The target is a CARDB domain-containing protein from Haloarcula.

Target sequence: MQLTNTGSTTQEFEFTVTVDRETVYEETHTVAADEDGATVELDDALPDRQGTITIATTIAGTDISEETTFDDDNCYDVIVEYTGDNVVHWQSGSSDCDAFQ

Starting antibody Fv, numbered sequentially along each chain: VH: QVQLVESGGGVVQPGRSLRLSCAASGFTLRYYRMHWVRQAPGKGLEWVALIFLGSGNKYYSDSVKGRFTISRDNSKNTLYLQLKSLRPDDTAVYYCVGERFGSSRRLLEHWGQGTLVTVSS VL: DIQMTQSPSSLSASIGDRVTITCRASRHINNNLNWYQHKPGRAPKLLIYEASKLYAGVPSRFSGSGSGTDFTFTISSLQPEDFATYYCQQSFSWISAFGGGTKVDIK

This is the structural model for those sequences.
Amino acid sequence: MQLTNTGSTTQEFEFTVTVDRETVYEETHTVAADEDGATVELDDALPDRQGTITIATTIAGTDISEETTFDDDNCYDVIVEYTGDNVVHWQSGSSDCDAFQ
Amino acid sequence: QVQLVESGGGVVQPGRSLRLSCAASGFTLRYYRMHWVRQAPGKGLEWVALIFLGSGNKYYSDSVKGRFTISRDNSKNTLYLQLKSLRPDDTAVYYCVGERFGSSRRLLEHWGQGTLVTVSS
Amino acid sequence: DIQMTQSPSSLSASIGDRVTITCRASRHINNNLNWYQHKPGRAPKLLIYEASKLYAGVPSRFSGSGSGTDFTFTISSLQPEDFATYYCQQSFSWISAFGGGTKVDIK
């Protein structure tokens, strides 16, 4: 999965992954601004565990946030994109979990 | 009124290139994932390509991967499709399509009128 | 890639008939399936999204059902303006795909 900043200013992405109400990933990532989208790749942010997975992103120093829950057996790839006004969790699903990071 | 207008279609020989343009009005392209969809004569709809908002994230169907390039210029409110190494089976009406960001629905909501590309000798 | 198999490829029906079209995905796609109407000389039009939700301004005679791999589109009472080709489309993957289409002719 990746964090992408297509806004005009460098931002800190407060990113959290929760499995069944247990936080299993919590990091803040600095993502530079770039009109082509500066990107930070997250290789192991999504857990290798069964359960309800919730990902949450907050833009530090703002009230801009997004939360997405995966409660099925499918695997997902996610692009977290800051637009300058909002943050979006873009998701693509597959039944083949070997295709995801 | 939301409007998408494609242009740049025409008749070209196999192996040549074209660039299609799609001008958006009544909405800001910056807030949309953008797609190209085509329909060959007598055939069904075929999804061709996707580009994300302002990112370099781009996805293609296998039928065009390596030959076509989707791009956007948000300052001009315009989407592009560069068609290279054209084949007769690329003959189709090409539609520009908008998908609003923040929608969990993932649906092709706004369509242009299409532009015809004919590849023949 | 996810393949979409749509059937029948064509049908003929009378005004007032119930019309049913099916679509099958090669993999489980939850409810990530949309239905479109396409008339000659016009752009395609979205009718149904998330398998069963009616898009704004679409008449209630159109409906969709299903989840997973098997999906159904229904016109409850066919009207003269409904002759068209209908397409399913999976939106589960960023690499999307349409079904082959179903041409509905009015007798």

All structures here are computed models, and every binding outcome is a prediction drawn from them, not a measurement.

## Variant 1

H:R30K, in the binder's CDR-H1, ranks worse than the starting design, the first reference. The arginine hydrogen-bonds to the backbone of target T83 (target residues carry no prefix; H: and L: mark the binder's heavy and light chains). Lysine bonds to the T6 backbone instead, and the backbone bond between H:G56 and D36 disappears. Positive charge alone seems not to substitute for arginine's reach and branched donor group.

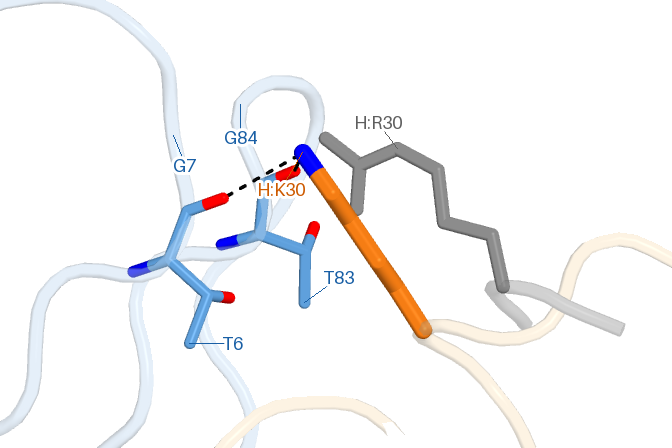
H:R30K near target T6, G7, T83 and G84, with the old side chain gray, the new one orange and target residues blue. In every panel, a dashed line is a polar contact in that particular model; some don't hold up in repeat predictions, and the text doesn't count them.

## Variant 2

H:G54S/H:S55G/L:N30E/L:W94F ranks far worse, and the binder cannot be placed reliably. In the reference, both heavy-chain residues only graze the target, L:N30 hydrogen-bonds to D72, N74 and Y76, and L:W94 lies against D77, I79 and W90 to S92. A glutamate beside D72 could be repelled, but no single replacement can be blamed.

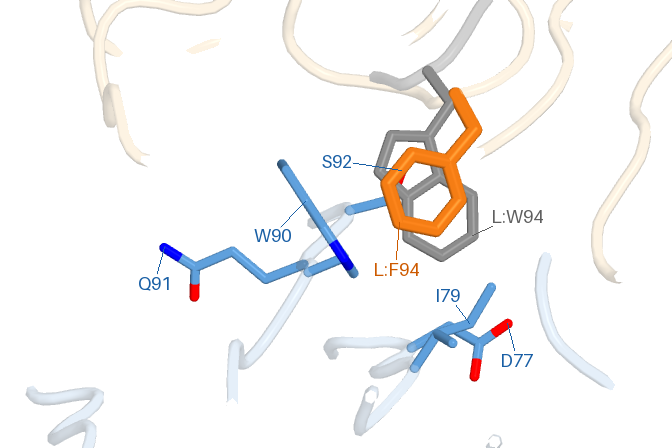
L:W94F with target D77, I79, W90, Q91 and S92.

## Variant 3

H:G56R, in CDR-H2, is predicted to stabilize the complex and becomes the reference. Glycine offers only a backbone hydrogen bond to D36. Arginine keeps it, forms a salt bridge with D34, rests against D36 and G37, and bonds to the G37 backbone. A long cationic side chain appears to suit this acidic loop, outweighing the loss of H:F101's contact with V88.

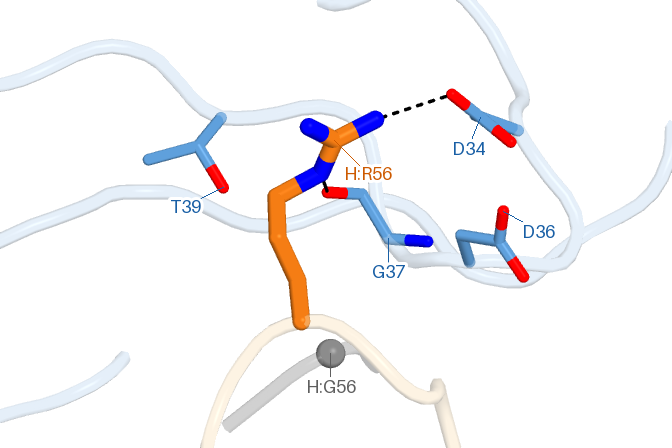
H:G56R with target D34, D36, G37 and T39.

## Variant 4

H:R33S/H:R106K/L:N30Y/L:F92W underperforms in silico and is dropped. The heavy-chain replacements keep the W90 contact and the Q91 backbone bond, respectively. In CDR-L1, L:Y30 trades asparagine's hydrogen bonds to D72, N74 and Y76 for a bond to the D73 backbone and contact with D73 and N74. In CDR-L3, L:W92 gains a bond to N74 but leaves Y76. Both thus disengage from Y76, a possible but unisolated cause.

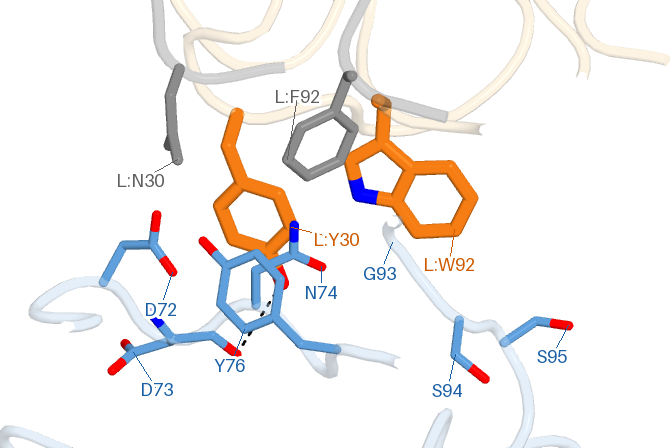
L:F92W and L:N30Y with target D72 to N74, Y76 and G93 to S95.

## Variant 5

H:Y31W/H:R33D/H:F52G/L:W94E is predicted to destabilize the complex severely, leaving no trustworthy binding geometry. In the reference, H:Y31 sits lightly by T83 and D85, while H:R33, H:F52 and L:W94 all meet W90, the two aromatics also covering I79. Offering carboxylates and a glycine to this hydrophobic patch probably removes much of its packing.

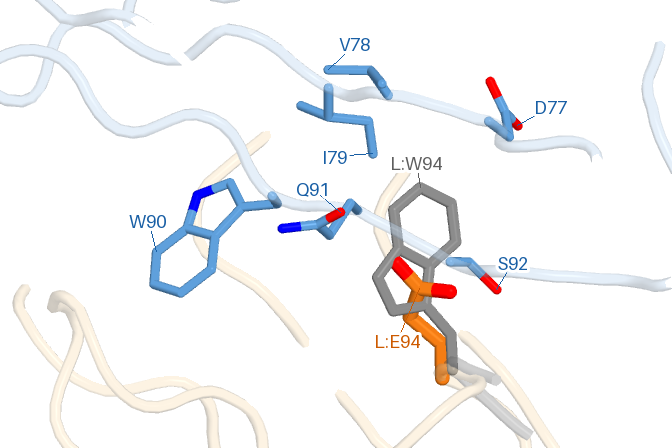
L:W94E, laid onto the reference pose, with target D77 to I79 and W90 to S92.

## Variant 6

H:N57Y/H:R100Y/H:G102D/L:N32Y outperforms the reference in silico, and all four replacements carry forward. H:Y57 retains asparagine's Q2 hydrogen bond and I79 contact while spreading onto Q2 and T4. H:Y100 and H:D102, like their predecessors, make no lasting contact, and L:Y32 newly brushes Y76 and Q91. Elsewhere, H:F101 gains packing against N86, V88 and W90, while L:N30 loses its Y76 bond. The benefit may come from the broader ring at H:57, an indirect adjustment of CDR-H3, or both.

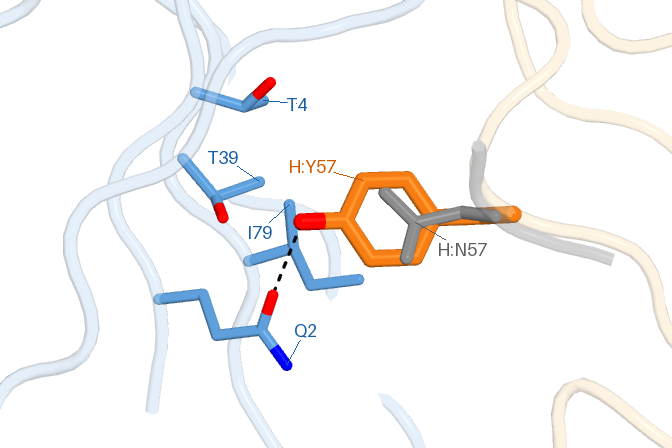
H:N57Y with target Q2, T4, T39 and I79.

## Variant 7

With H:R30Q/H:L53Y/H:F101G/L:W94S, the design ranks far worse. H:Q30 loses the T83 bond, and H:Y53 exchanges leucine's packing against E81, T83 and W90 for a T6 contact and an E81 hydrogen bond. H:G101 gives up N86, V88 and W90, while L:S94 bonds to the target backbone but lacks tryptophan's packing. The binder shifts, and H:F52 leaves I79. New polar contacts, including an H:R33 salt bridge with E81, apparently cannot repay the nonpolar surface lost around W90.

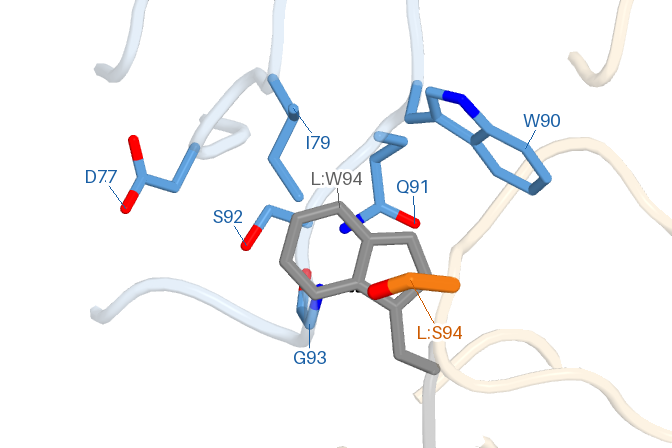
L:W94S with target D77, I79 and W90 to G93.

## Variant 8

H:R30K/L:F92W/L:S93D/L:W94F ranks worse, so the reference stands. H:K30 loses the T83 bond and finds no steady partner. L:W92 moves from N74 and G93 toward T68, F70 and Q91, and H:R106 releases Q91. L:D93 turns a faint contact into hydrogen bonds with S92 and G93, and L:F94 keeps tryptophan's packing except at D77. H:R30K is a plausible contributor, since it also underperforms alone.

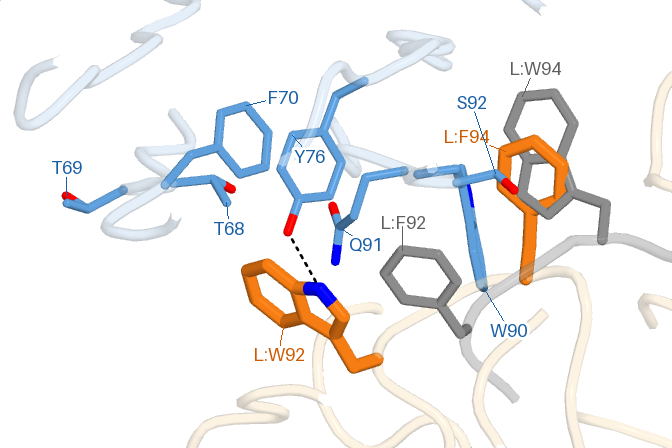
L:W94F and L:F92W with target T68 to F70, Y76 and W90 to S92.

## Variant 9

H:S103D, in CDR-H3, leaves the ranking essentially unchanged and is not adopted. Both side chains touch W90, and the hydrogen bond to the target backbone moves from H89 to Q91. This looks like an even exchange between small polar residues.

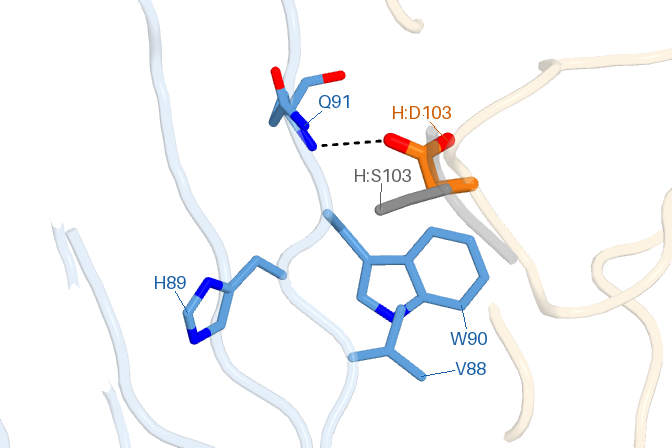
H:S103D with target V88, H89, W90 and Q91.

## Variant 10

H:L53V, in CDR-H2, is predicted to destabilize the complex and is set aside. Leucine lies against E81, T83 and W90, whereas valine only skims E81, T83 and nearby residues and misses W90. The shorter, beta-branched side chain probably fills this space less well, and new hydrogen bonds from H:G54, H:S55 and H:Y57 do not compensate.

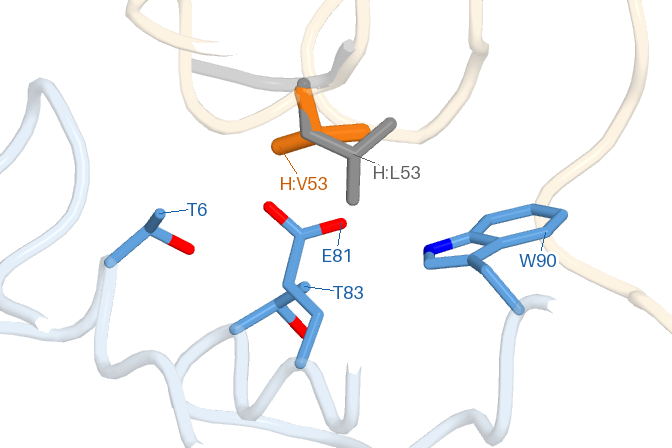
H:L53V with target T6, E81, T83 and W90.

## Variant 11

H:R106L/H:L108E/L:S93D/L:W94F ranks better and becomes the reference. H:L106 gives up arginine's contacts with Q91, and H:108 has no steady partner before or after. L:D93 adds a hydrogen bond to S92. L:F94 still covers I79 and W90 to S92, though it loses D77 and the Q91 backbone bond. Elsewhere, H:F52 and H:L53 gain contacts with E81, while H:L53 leaves T83 and W90.

These mixed changes do not clearly explain the gain. The same light-chain pair appears in variant 8, so the accompanying replacements evidently matter.

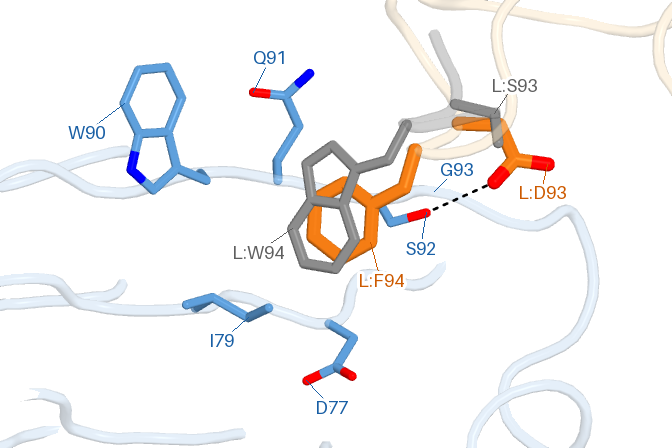
L:W94F and L:S93D with target D77, I79 and W90 to G93.

## Variant 12

H:F52I/H:S55N/H:Y57T/L:F92Q underperforms by a wide margin in silico. H:I52 keeps W90 but loses I79 and E81, H:N55 drops the D36 backbone bond, and H:T57 forfeits tyrosine's contacts with Q2, T39, E41 and I79. L:Q92 holds G93 but leaves N74, Y76 and S94, and the binder shifts. Removing three aromatic rings likely strips flat packing surface from the target's strands, though their individual shares are unknown.

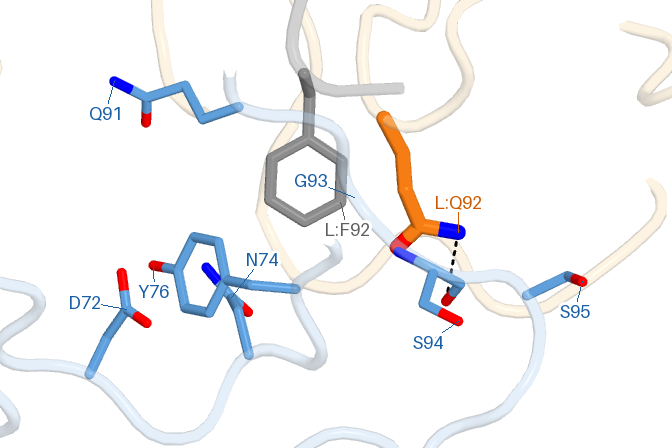
L:F92Q with target D72, N74, Y76, Q91 and G93 to S95.

## Variant 13

H:S103G ranks worse and is not kept. Serine merely grazes N86 in the reference, and glycine makes similarly faint contact with E66 and N86 to V88, so local contacts explain little. Glycine may loosen CDR-H3, with effects farther away: among other rearrangements, H:F52 loses its packing against E81 and H:L53 its bond to that residue.

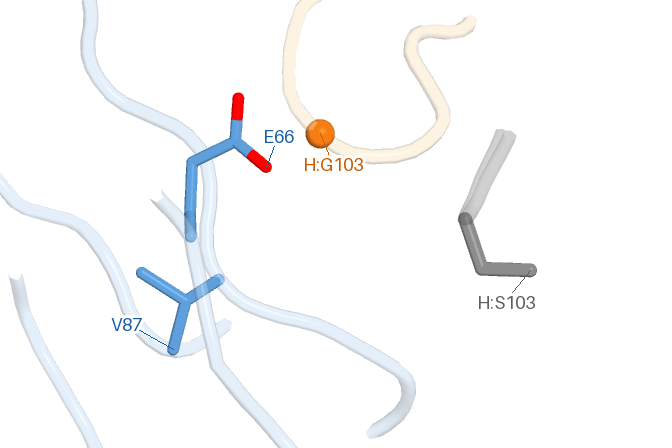
H:S103G, with the reference binder laid onto the new pose, near target E66 and V87.

## Variant 14

A large destabilization is predicted for H:R33N, in CDR-H1. Asparagine still touches W90, as arginine does, so the direct contact does not account for the size of the effect. Elsewhere, H:R30 loses its T6 bond, H:Y31 its T83 packing and H:L53 its E81 bond. Arginine's length or charge may help seat the heavy chain on this acidic target, consistent with the poorer variants carrying serine or aspartate here.

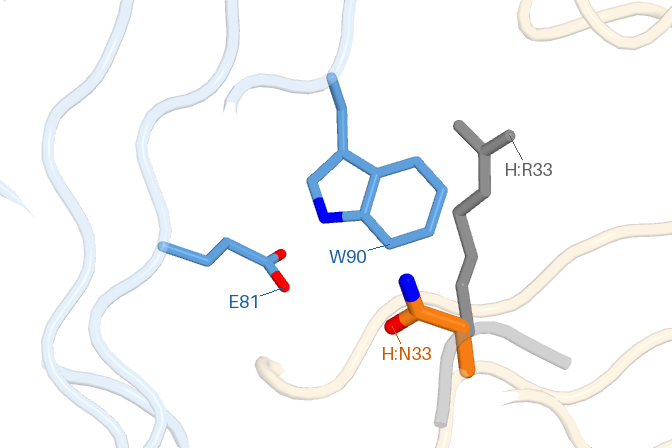
H:R33N with target E81 and W90.

## Variant 15

H:S55G/H:R105G/L:Y32G/L:F92E ranks far worse, and its placement on the target is too uncertain to read. In the reference, H:S55 bonds to the D36 backbone, H:R105 forms a salt bridge with E66, L:Y32 rests on Q91, and L:F92 covers N74, Y76, G93 and S94. Lost side chains, more flexible loops and added negative charge could all contribute.

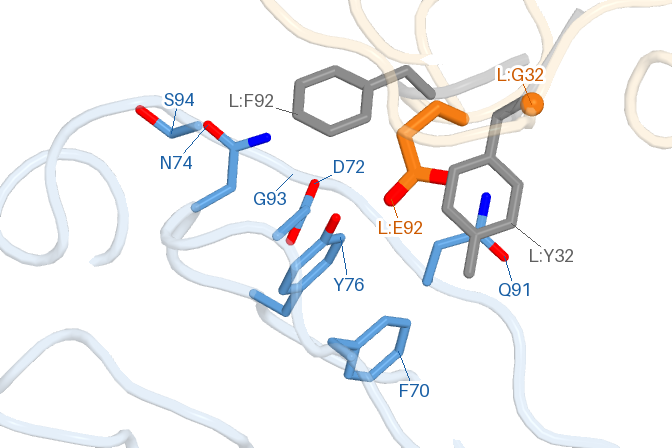
L:F92E and L:Y32G, laid onto the reference pose, with target F70, D72, N74, Y76, Q91, G93 and S94.

## Variant 16

H:Y100R/H:S104N/H:E109Q/L:F94W ranks about level with the reference, which is retained. H:100 moves its faint contact from N86 to W90, while H:104 and H:109 remain without steady partners. L:W94 reproduces phenylalanine's contacts with I79 and W90 to S92, suggesting that either ring serves here.

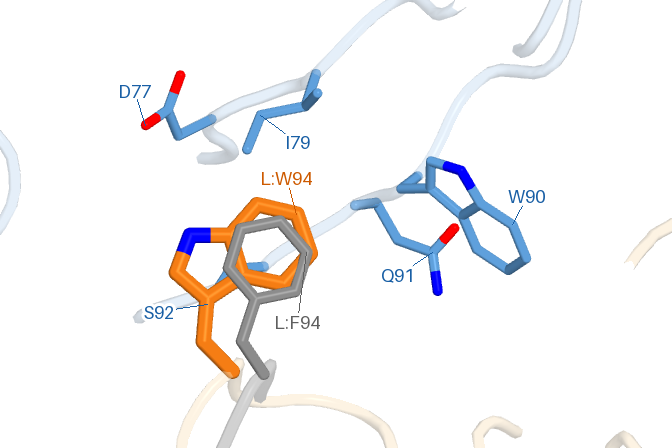
L:F94W with target D77, I79, W90, Q91 and S92.

## The resulting design

Variant 11 is the best overall. It ranks far better than the start, and its interface is modeled with confidence. It carries H:G56R/H:N57Y/H:R100Y/H:G102D/H:R106L/H:L108E and L:N32Y/L:S93D/L:W94F.

Final sequence: VH: QVQLVESGGGVVQPGRSLRLSCAASGFTLRYYRMHWVRQAPGKGLEWVALIFLGSRYKYYSDSVKGRFTISRDNSKNTLYLQLKSLRPDDTAVYYCVGEYFDSSRLLEEHWGQGTLVTVSS VL: DIQMTQSPSSLSASIGDRVTITCRASRHINNYLNWYQHKPGRAPKLLIYEASKLYAGVPSRFSGSGSGTDFTFTISSLQPEDFATYYCQQSFDFISAFGGGTKVDIK

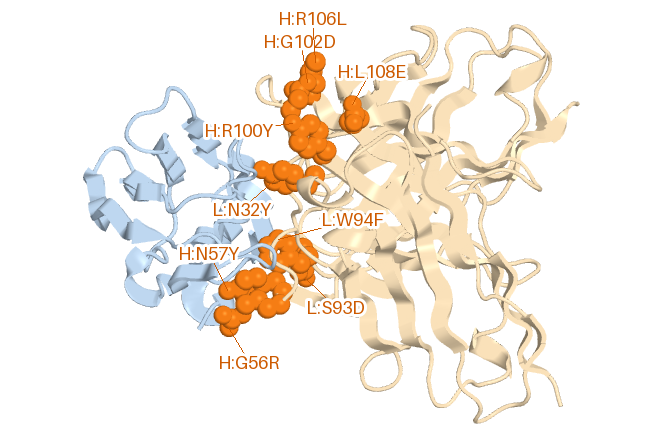
The whole final complex, with the target pale blue, the binder pale orange and side chains that differ from the start as orange spheres.

## What the predictions favor

The predictions favor aromatic cover over the target's strands. H:F52 and either phenylalanine or tryptophan at L:94 meet I79 and W90, H:F101 adds to the W90 contact, H:Y57 spans Q2, T39 and I79, and L:F92 covers Y76 and G93. Support for these rings comes from combined replacements. Single replacements give firmer support to arginine at H:30, H:33 and H:56, leucine over valine at H:53, and serine over glycine at H:103, where aspartate is also tolerated.

Around this core, the models favor partners for acidic and polar residues. In the final complex H:R56 pairs with E41, rather than its earlier partner D34, and H:R105 with E66, while L:N30 hydrogen-bonds to D72 and Y76 and L:D93 to S92. Added acidic residues are accommodated at H:102, H:108 and L:93.

The changes to avoid, by these predictions, are small or charged residues in place of the core aromatics, replacement of H:R30 or H:R33 even when a contact survives, and new glycines in the binding loops.